# Editing a minibinder against a HIT domain-containing protein

Target, a HIT domain-containing protein from Candidatus Roizmanbacteria: MGFFVMDIFCKAKQKLTESIIEETSNFLILHDGFPLLKSHLLVIPKKHYRCFFEIDSSLNNELKSIKQKIYKFYQRIYNLPTVIFEHGIVGQTVLHAHLHFLPTKISLYKYLIKDFLPVKKTKVPYIYYKENMKETFFSPLKKIEDGYLHKLYAKILTRPKEQSRTANFQKWCYEVKKEWIFFLKRYSH

Starting binder, 90 residues: MKIFKDFEKKIKKLLKNGASDEEIEKEIKKFAKKLEKLLNDDSVDLKKLGKEFVKVAMKVEKLLDKNGSDVDMFGGSQRAVFFILFNAAM

Predicted complex (target, then binder):
Amino acid sequence: MGFFVMDIFCKAKQKLTESIIEETSNFLILHDGFPLLKSHLLVIPKKHYRCFFEIDSSLNNELKSIKQKIYKFYQRIYNLPTVIFEHGIVGQTVLHAHLHFLPTKISLYKYLIKDFLPVKKTKVPYIYYKENMKETFFSPLKKIEDGYLHKLYAKILTRPKEQSRTANFQKWCYEVKKEWIFFLKRYSH
Amino acid sequence: MKIFKDFEKKIKKLLKNGASDEEIEKEIKKFAKKLEKLLNDDSVDLKKLGKEFVKVAMKVEKLLDKNGSDVDMFGGSQRAVFFILFNAAM
Repeated sequence: MGFFVMDIFCKAKQKLTESIIEETSNFLILHDGFPLLKSHLLVIPKKHYRCFFEIDSSLNNELKSIKQKIYKFYQRIYNLPTVIFEHGIVGQTVLHAHLHFLPTKISLYKYLIKDFLPVKKTKVPYIYYKENMKETFFSPLKKIEDGYLHKLYAKILTRPKEQSRTANFQKWCYEVKKEWIFFLKRYSH
Repeated sequence: MKIFKDFEKKIKKLLKNGASDEEIEKEIKKFAKKLEKLLNDDSVDLKKLGKEFVKVAMKVEKLLDKNGSDVDMFGGSQRAVFFILFNAAM
């Protein structure tokens, strides 16, 4: 009844075909439709899961391989490190697990630690954030708005004034698809 | 298409009249529902619909920015419909 609007990612192969950077056995790598930066990527499971904490453990090796590939891609193509984040249920605009990847040196950590409690034992709901080799799960202290981390990054990132999200998606998606193919041919051995 | 011109006109009127962010967001969601119905209509040329959407979305983003609005055209459940249309336009 609201499946089309609420869970677009279950239908990503049919409805978001042009955004697909790569398909693996259990995941899709998409360029985000409302990117914070060029090469803002999403990794989504093909099956419906609420968040990455709940994915079947049989998928862990495949996910690790995808993460390593994106780390190399960002390093080789852009000479930039990788930030990863997820709204673990809380703050989701789309009610389907999706992991955000950004090629950036800019850290949210100091802002997140002010608003959320870092936890050692993860449970839903959560905020996930990783920069460099440090990953942190945060317990939300209160209900947060949909897209909270995306909006926080949008305020902090310095973007060229000419780059609207609408104007840039098609250009960046096309460029990143070509760069990904080049990267695979040259560096992915 | 008339739906895109009507949407742009309605946003301009709301901004001119000093409408609240909530009123503007409501109109954006109303527009997204109309587009969703067209996405489910097999007789509709989706590529043409997507290209027209991209044009009006750029205009509305500029209108919101020019008028100092904090409304994020893509900040809610309407994102799904708009993401499909971005893809269709390619």

The target's site includes a helical stretch from Ile8 to Ser19, a loop bearing Gly33 and Phe34, and a helix running through Arg165, Thr166 and Phe169. The binder meets it with helices 3 and 4 and nearby loops. All structures and outcomes here come from computer modelling, and none from experiment.

Each design edits the running best, initially the starting binder, and is compared with it.

## Ala80Ser/Phe83Ile

Problem: What happens when helix 4 takes Ala80Ser/Phe83Ile?

Solution: Predicted binding is much weaker, and both edits are dropped. Ala80 touches target Val5 and Ile8, while Phe83 lies against target Leu16, Ser19, Gly33, Phe34 and Phe169. The variant has no reliable placement. Added polarity or the lost ring could be responsible, but the edits cannot be separated.

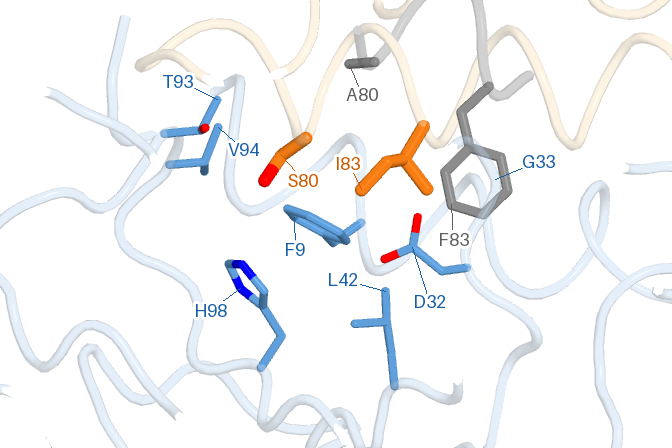
Ala80Ser/Phe83Ile near target Phe9, Gly33 and Leu42, with old side chains gray, new ones orange and target residues blue. Throughout, dashed lines are the polar contacts of just the one model drawn; the text follows the consensus of the predictions, so the two can differ.

## Asn87Ser

Problem: How does Asn87Ser, in helix 4, fare?

Solution: It is expected to hurt badly and is not kept. Asn87 touches target Leu16 and hydrogen-bonds to Ser19 and the backbone of Glu18 and Ser19. With serine, no dependable pose emerges. The shorter side chain may hold this polar edge less securely in this particular binder.

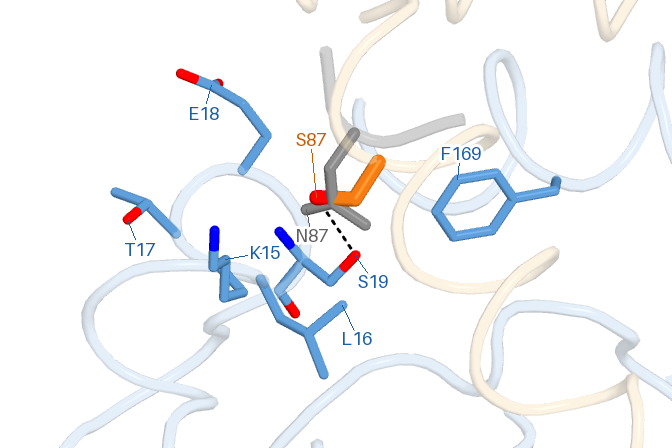
Asn87Ser beside target Leu16, Glu18 and Ser19.

## Glu61Lys/Asn87Met

Problem: What does Glu61Lys/Asn87Met do across helices 3 and 4?

Solution: Predicted affinity is lower, so the running best stands. Glu61's hydrogen bonds to target Thr166 give way to lysine contacts with Gln163 and Ser164. Met87 reaches target Leu30, Asp32, Gly33 and Phe169, but cannot form asparagine's side-chain hydrogen bonds. The binder shifts, gaining some contacts and losing others, and neither edit can be blamed alone.

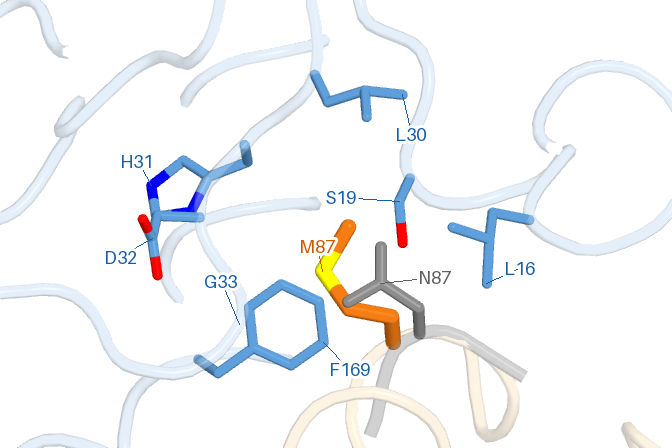
Asn87Met near target Leu16, Leu30 and Phe169, with the old binder laid onto the new pose.

## Ile84Lys

Problem: What follows from Ile84Lys in helix 4?

Solution: Predicted binding is far weaker, and isoleucine stays. Ile84 rests against target Phe4, Ile8 and Lys15, whereas the lysine variant cannot be placed with confidence. A positive charge probably suits neither the hydrophobic pair nor the neighboring lysine.

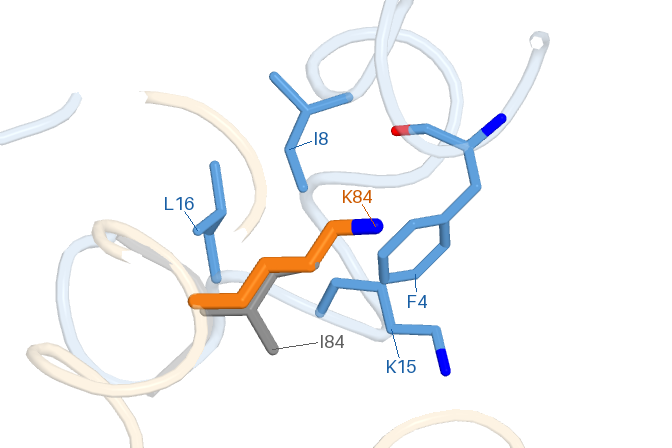
Ile84Lys near target Phe4, Ile8 and Lys15, with the variant laid onto the earlier pose.

## Phe83Trp

Problem: How does helix 4 respond to Phe83Trp?

Solution: Predicted affinity is higher, and this becomes the running best. Trp83 keeps phenylalanine's contacts with target Leu16, Ser19, Gly33 and Phe34, loses Phe169, and adds Phe9, Leu30, Asp32 and Leu42. It also hydrogen-bonds to Ser19. The larger ring system, which carries a hydrogen-bond donor, appears to fill this mostly hydrophobic pocket better.

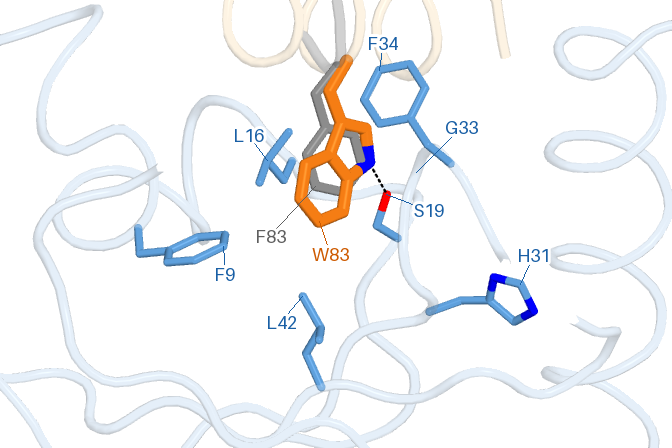
Phe83Trp among target Phe9, Leu16, Ser19, Phe34 and Leu42.

## Arg79Gln

Problem: What is the effect of Arg79Gln in helix 4?

Solution: Predicted binding is about the same, and arginine remains. Both side chains lie against target Phe34. The starting binder's salt bridge from Arg79 to target Asp32 is already absent in the running best, which may explain why the charge matters little.

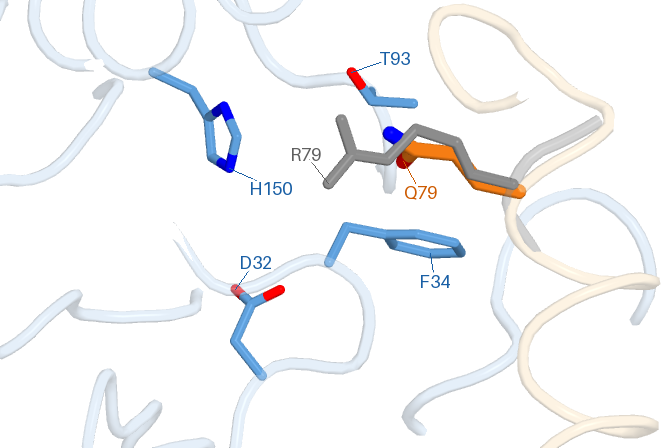
Arg79Gln near target Asp32, Phe34 and Thr93.

## Phe86Met

Problem: What comes of Phe86Met, also in helix 4?

Solution: The edit is expected to help and joins the running best. Methionine retains the ring's contacts with target Phe34, Thr166 and Phe169, and its backbone gains a hydrogen bond to Gln170. Binder Trp83 now touches target Phe169, while binder Met58 moves from Thr166 to Ser164. A flexible hydrophobic chain may let the surfaces settle together more closely.

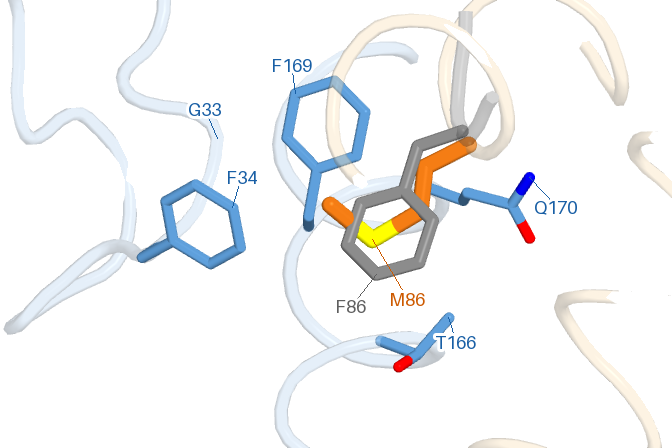
Phe86Met beside target Phe34, Thr166, Phe169 and Gln170.

## Phe74Tyr

Problem: What does the loop edit Phe74Tyr do?

Solution: Predicted affinity hardly moves, so phenylalanine stays. Both rings contact target Phe34 and Arg165. Tyrosine adds Thr166, while binder Trp83 loses target Phe169. The extra hydroxyl seems tolerated but finds no hydrogen-bond partner.

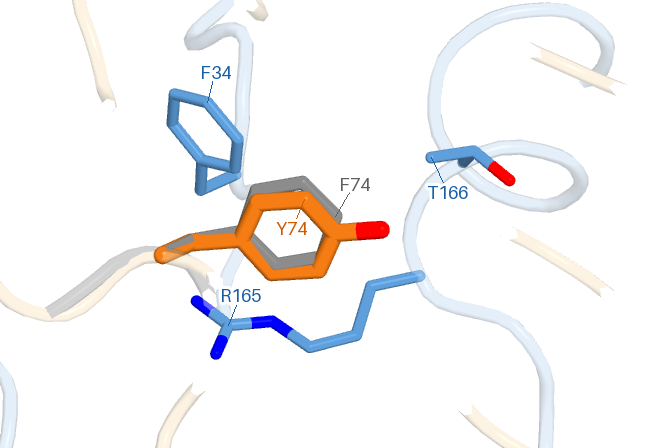
Phe74Tyr near target Phe34, Arg165 and Thr166.

## Met58Ala

Problem: How does Met58Ala, in helix 3, turn out?

Solution: Predicted binding is essentially unchanged, and the edit is set aside. Methionine rests on target Ser164, which alanine only grazes. Binder Phe74 gains contact with target Thr166, and binder Glu61 loses a hydrogen bond to it. Methionine apparently contributes little here.

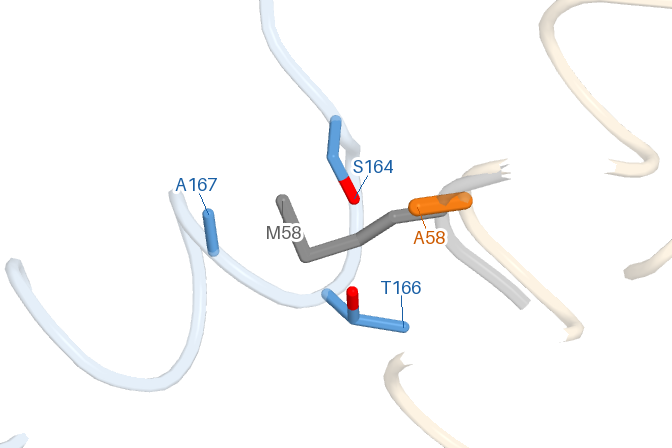
Met58Ala near target Ser164, Thr166 and Ala167.

## Asn40Glu

Problem: What happens with Asn40Glu in helix 2?

Solution: It is expected to make little difference and is not adopted. Neither side chain makes lasting contact with the target, so the new charge has no evident partner there.

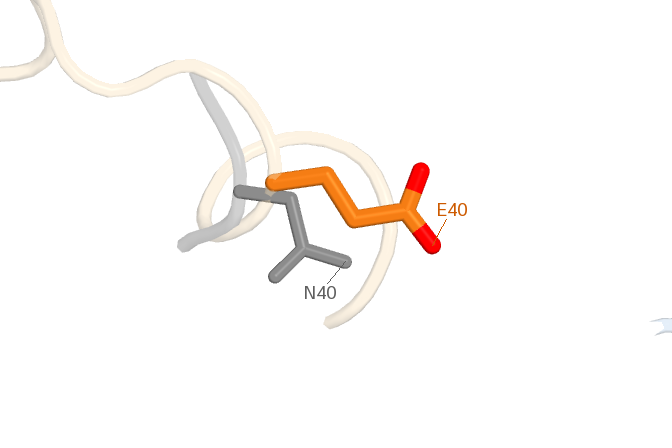
Asn40Glu, with no target residue close enough to be drawn.

## Gly76His

Problem: What does Gly76His do in the loop before helix 4?

Solution: Predicted affinity stays level, and glycine is retained. Histidine settles against target Thr93, which glycine only brushes. This added contact seems too peripheral to matter.

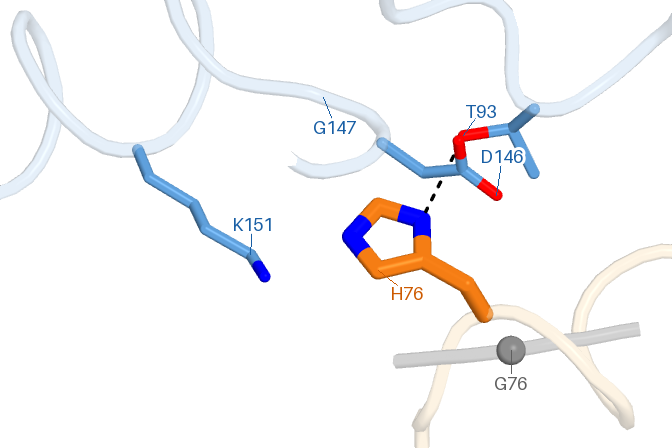
Gly76His near target Thr93, Asp146 and Lys151.

## Met90Thr

Problem: How does Met90Thr, at the binder's C-terminus, fare?

Solution: Predicted binding is much weaker, so methionine stays. Met90 spans target Glu18, Phe169, Gln170 and Cys173, but threonine reaches only Glu18. Binder Trp83 also loses target Phe169, and binder Met86 loses its hydrogen bond to Gln170. The short, polar side chain probably cannot anchor this end against the target helix.

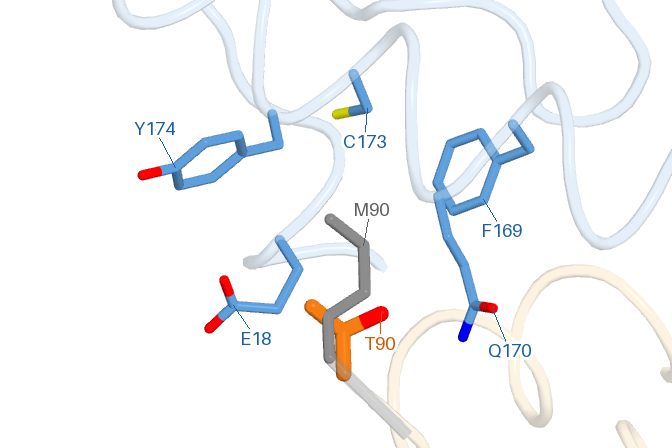
Met90Thr near target Glu18, Phe169, Gln170 and Cys173.

## Ala57Met/Met58Ile

Problem: What does Ala57Met/Met58Ile do in helix 3?

Solution: Predicted binding is stronger, and both edits enter the running best. Met57 presses on target Thr166, which alanine scarcely reaches, and Ile58 extends its position's contact from Ser164 to Thr166 and Ala167. Binder Val54 picks up target Gln170, and Glu61 gains a hydrogen bond to the target's Thr166 backbone, though Trp83 loses target Phe169 and Met90 loses Gln170. Fuller packing around Thr166 is a plausible cause, with neither edit's share known.

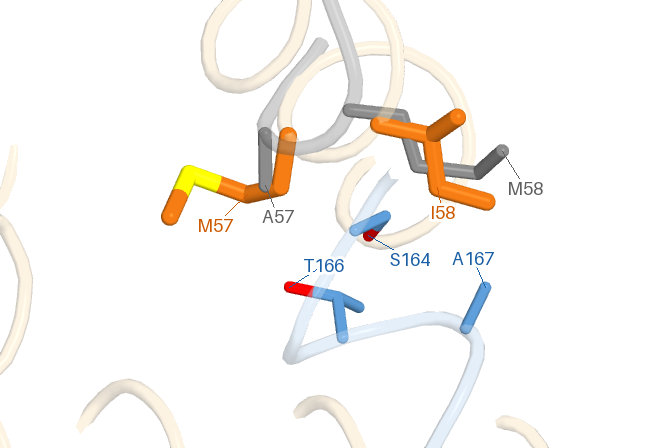
Ala57Met/Met58Ile beside target Ser164, Thr166 and Ala167.

## Trp83Ile/Met90Phe

Problem: What results from Trp83Ile/Met90Phe?

Solution: Predicted affinity is far lower, and both edits are discarded. Ile83 keeps only target Leu16 and Phe34 from tryptophan's pocket and loses the Ser19 hydrogen bond. Phe90 retains target Glu18 and Phe169 but trades Cys173 and Tyr174 for Gln170. An underfilled pocket is a reasonable suspect, although the change at 90 may also contribute.

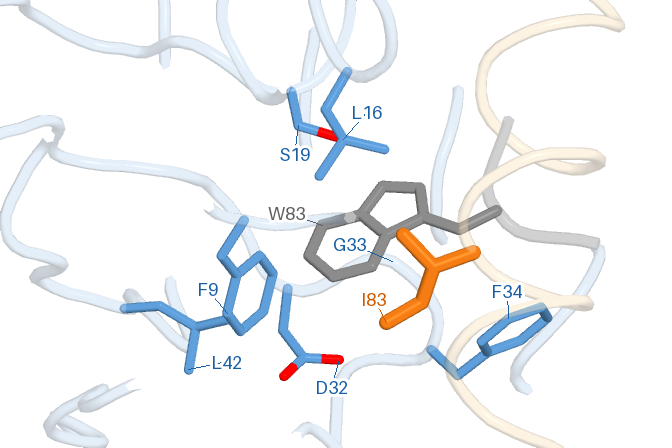
Trp83Ile among target Phe9, Leu16, Ser19 and Phe34.

## Asn87Ser with Trp83 present

Problem: How does Asn87Ser fare in the current running best?

Solution: Predicted binding is about the same, and asparagine stays. Serine packs less against target Glu18 but preserves the Leu16 contact and the hydrogen bonds to Glu18 and Ser19. The same edit is expected to hurt the starting binder badly, so the edits adopted since may steady the interface enough to tolerate it.

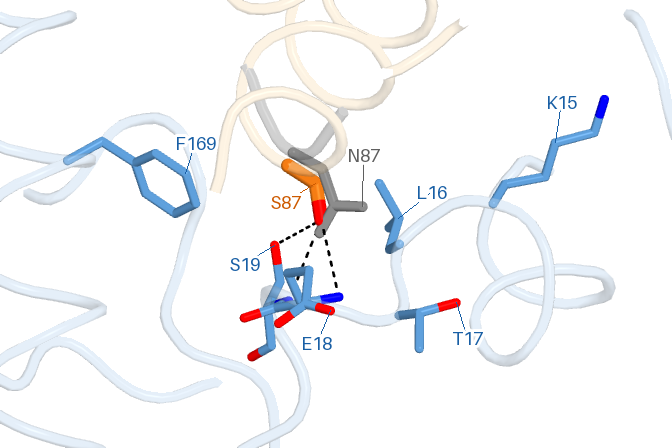
Asn87Ser near target Leu16, Glu18, Ser19 and Phe169.

## The resulting binder

The best design carries Ala57Met/Met58Ile/Phe83Trp/Phe86Met. Its predicted binding is much stronger than the starting binder's, and its interface is modelled with confidence.

Final sequence: MKIFKDFEKKIKKLLKNGASDEEIEKEIKKFAKKLEKLLNDDSVDLKKLGKEFVKVMIKVEKLLDKNGSDVDMFGGSQRAVFWILMNAAM

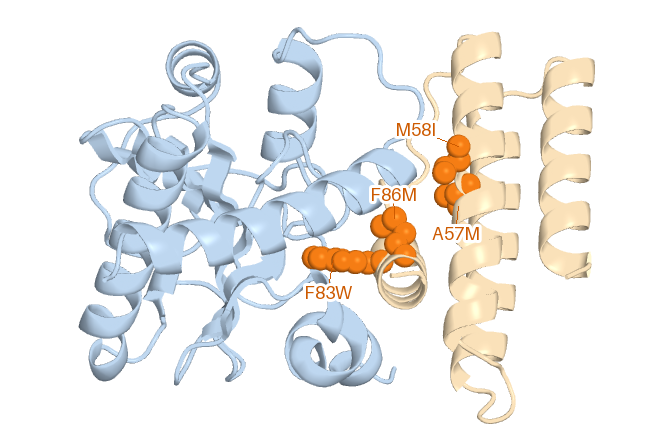
The whole final complex, with the target pale blue, the binder pale orange and side chains that differ from the start as orange spheres.

## What this target wants

The predictions favor a hydrophobic face on helix 4. Tryptophan at binder position 83 fills the pocket lined by target Phe9, Leu16, Leu30 and Leu42 and hydrogen-bonds to Ser19. Isoleucine suits 84, beside target Ile8, and methionine suits both 86 and 90, against target Phe169 and its neighbors.

On helix 3, the models favor Met57 and Ile58 as a pair around target Thr166, where binder Glu61 supplies hydrogen bonds. Position 87 suits a small polar side chain that bonds to target Glu18 and Ser19, with asparagine safer than serine. The substitutions tried at binder positions 40, 74, 76 and 79 make little predicted difference.

The predictions argue against lysine at 84 and threonine at 90. They also disfavor Glu61Lys/Asn87Met and both designs with isoleucine at 83, though those results belong to paired edits.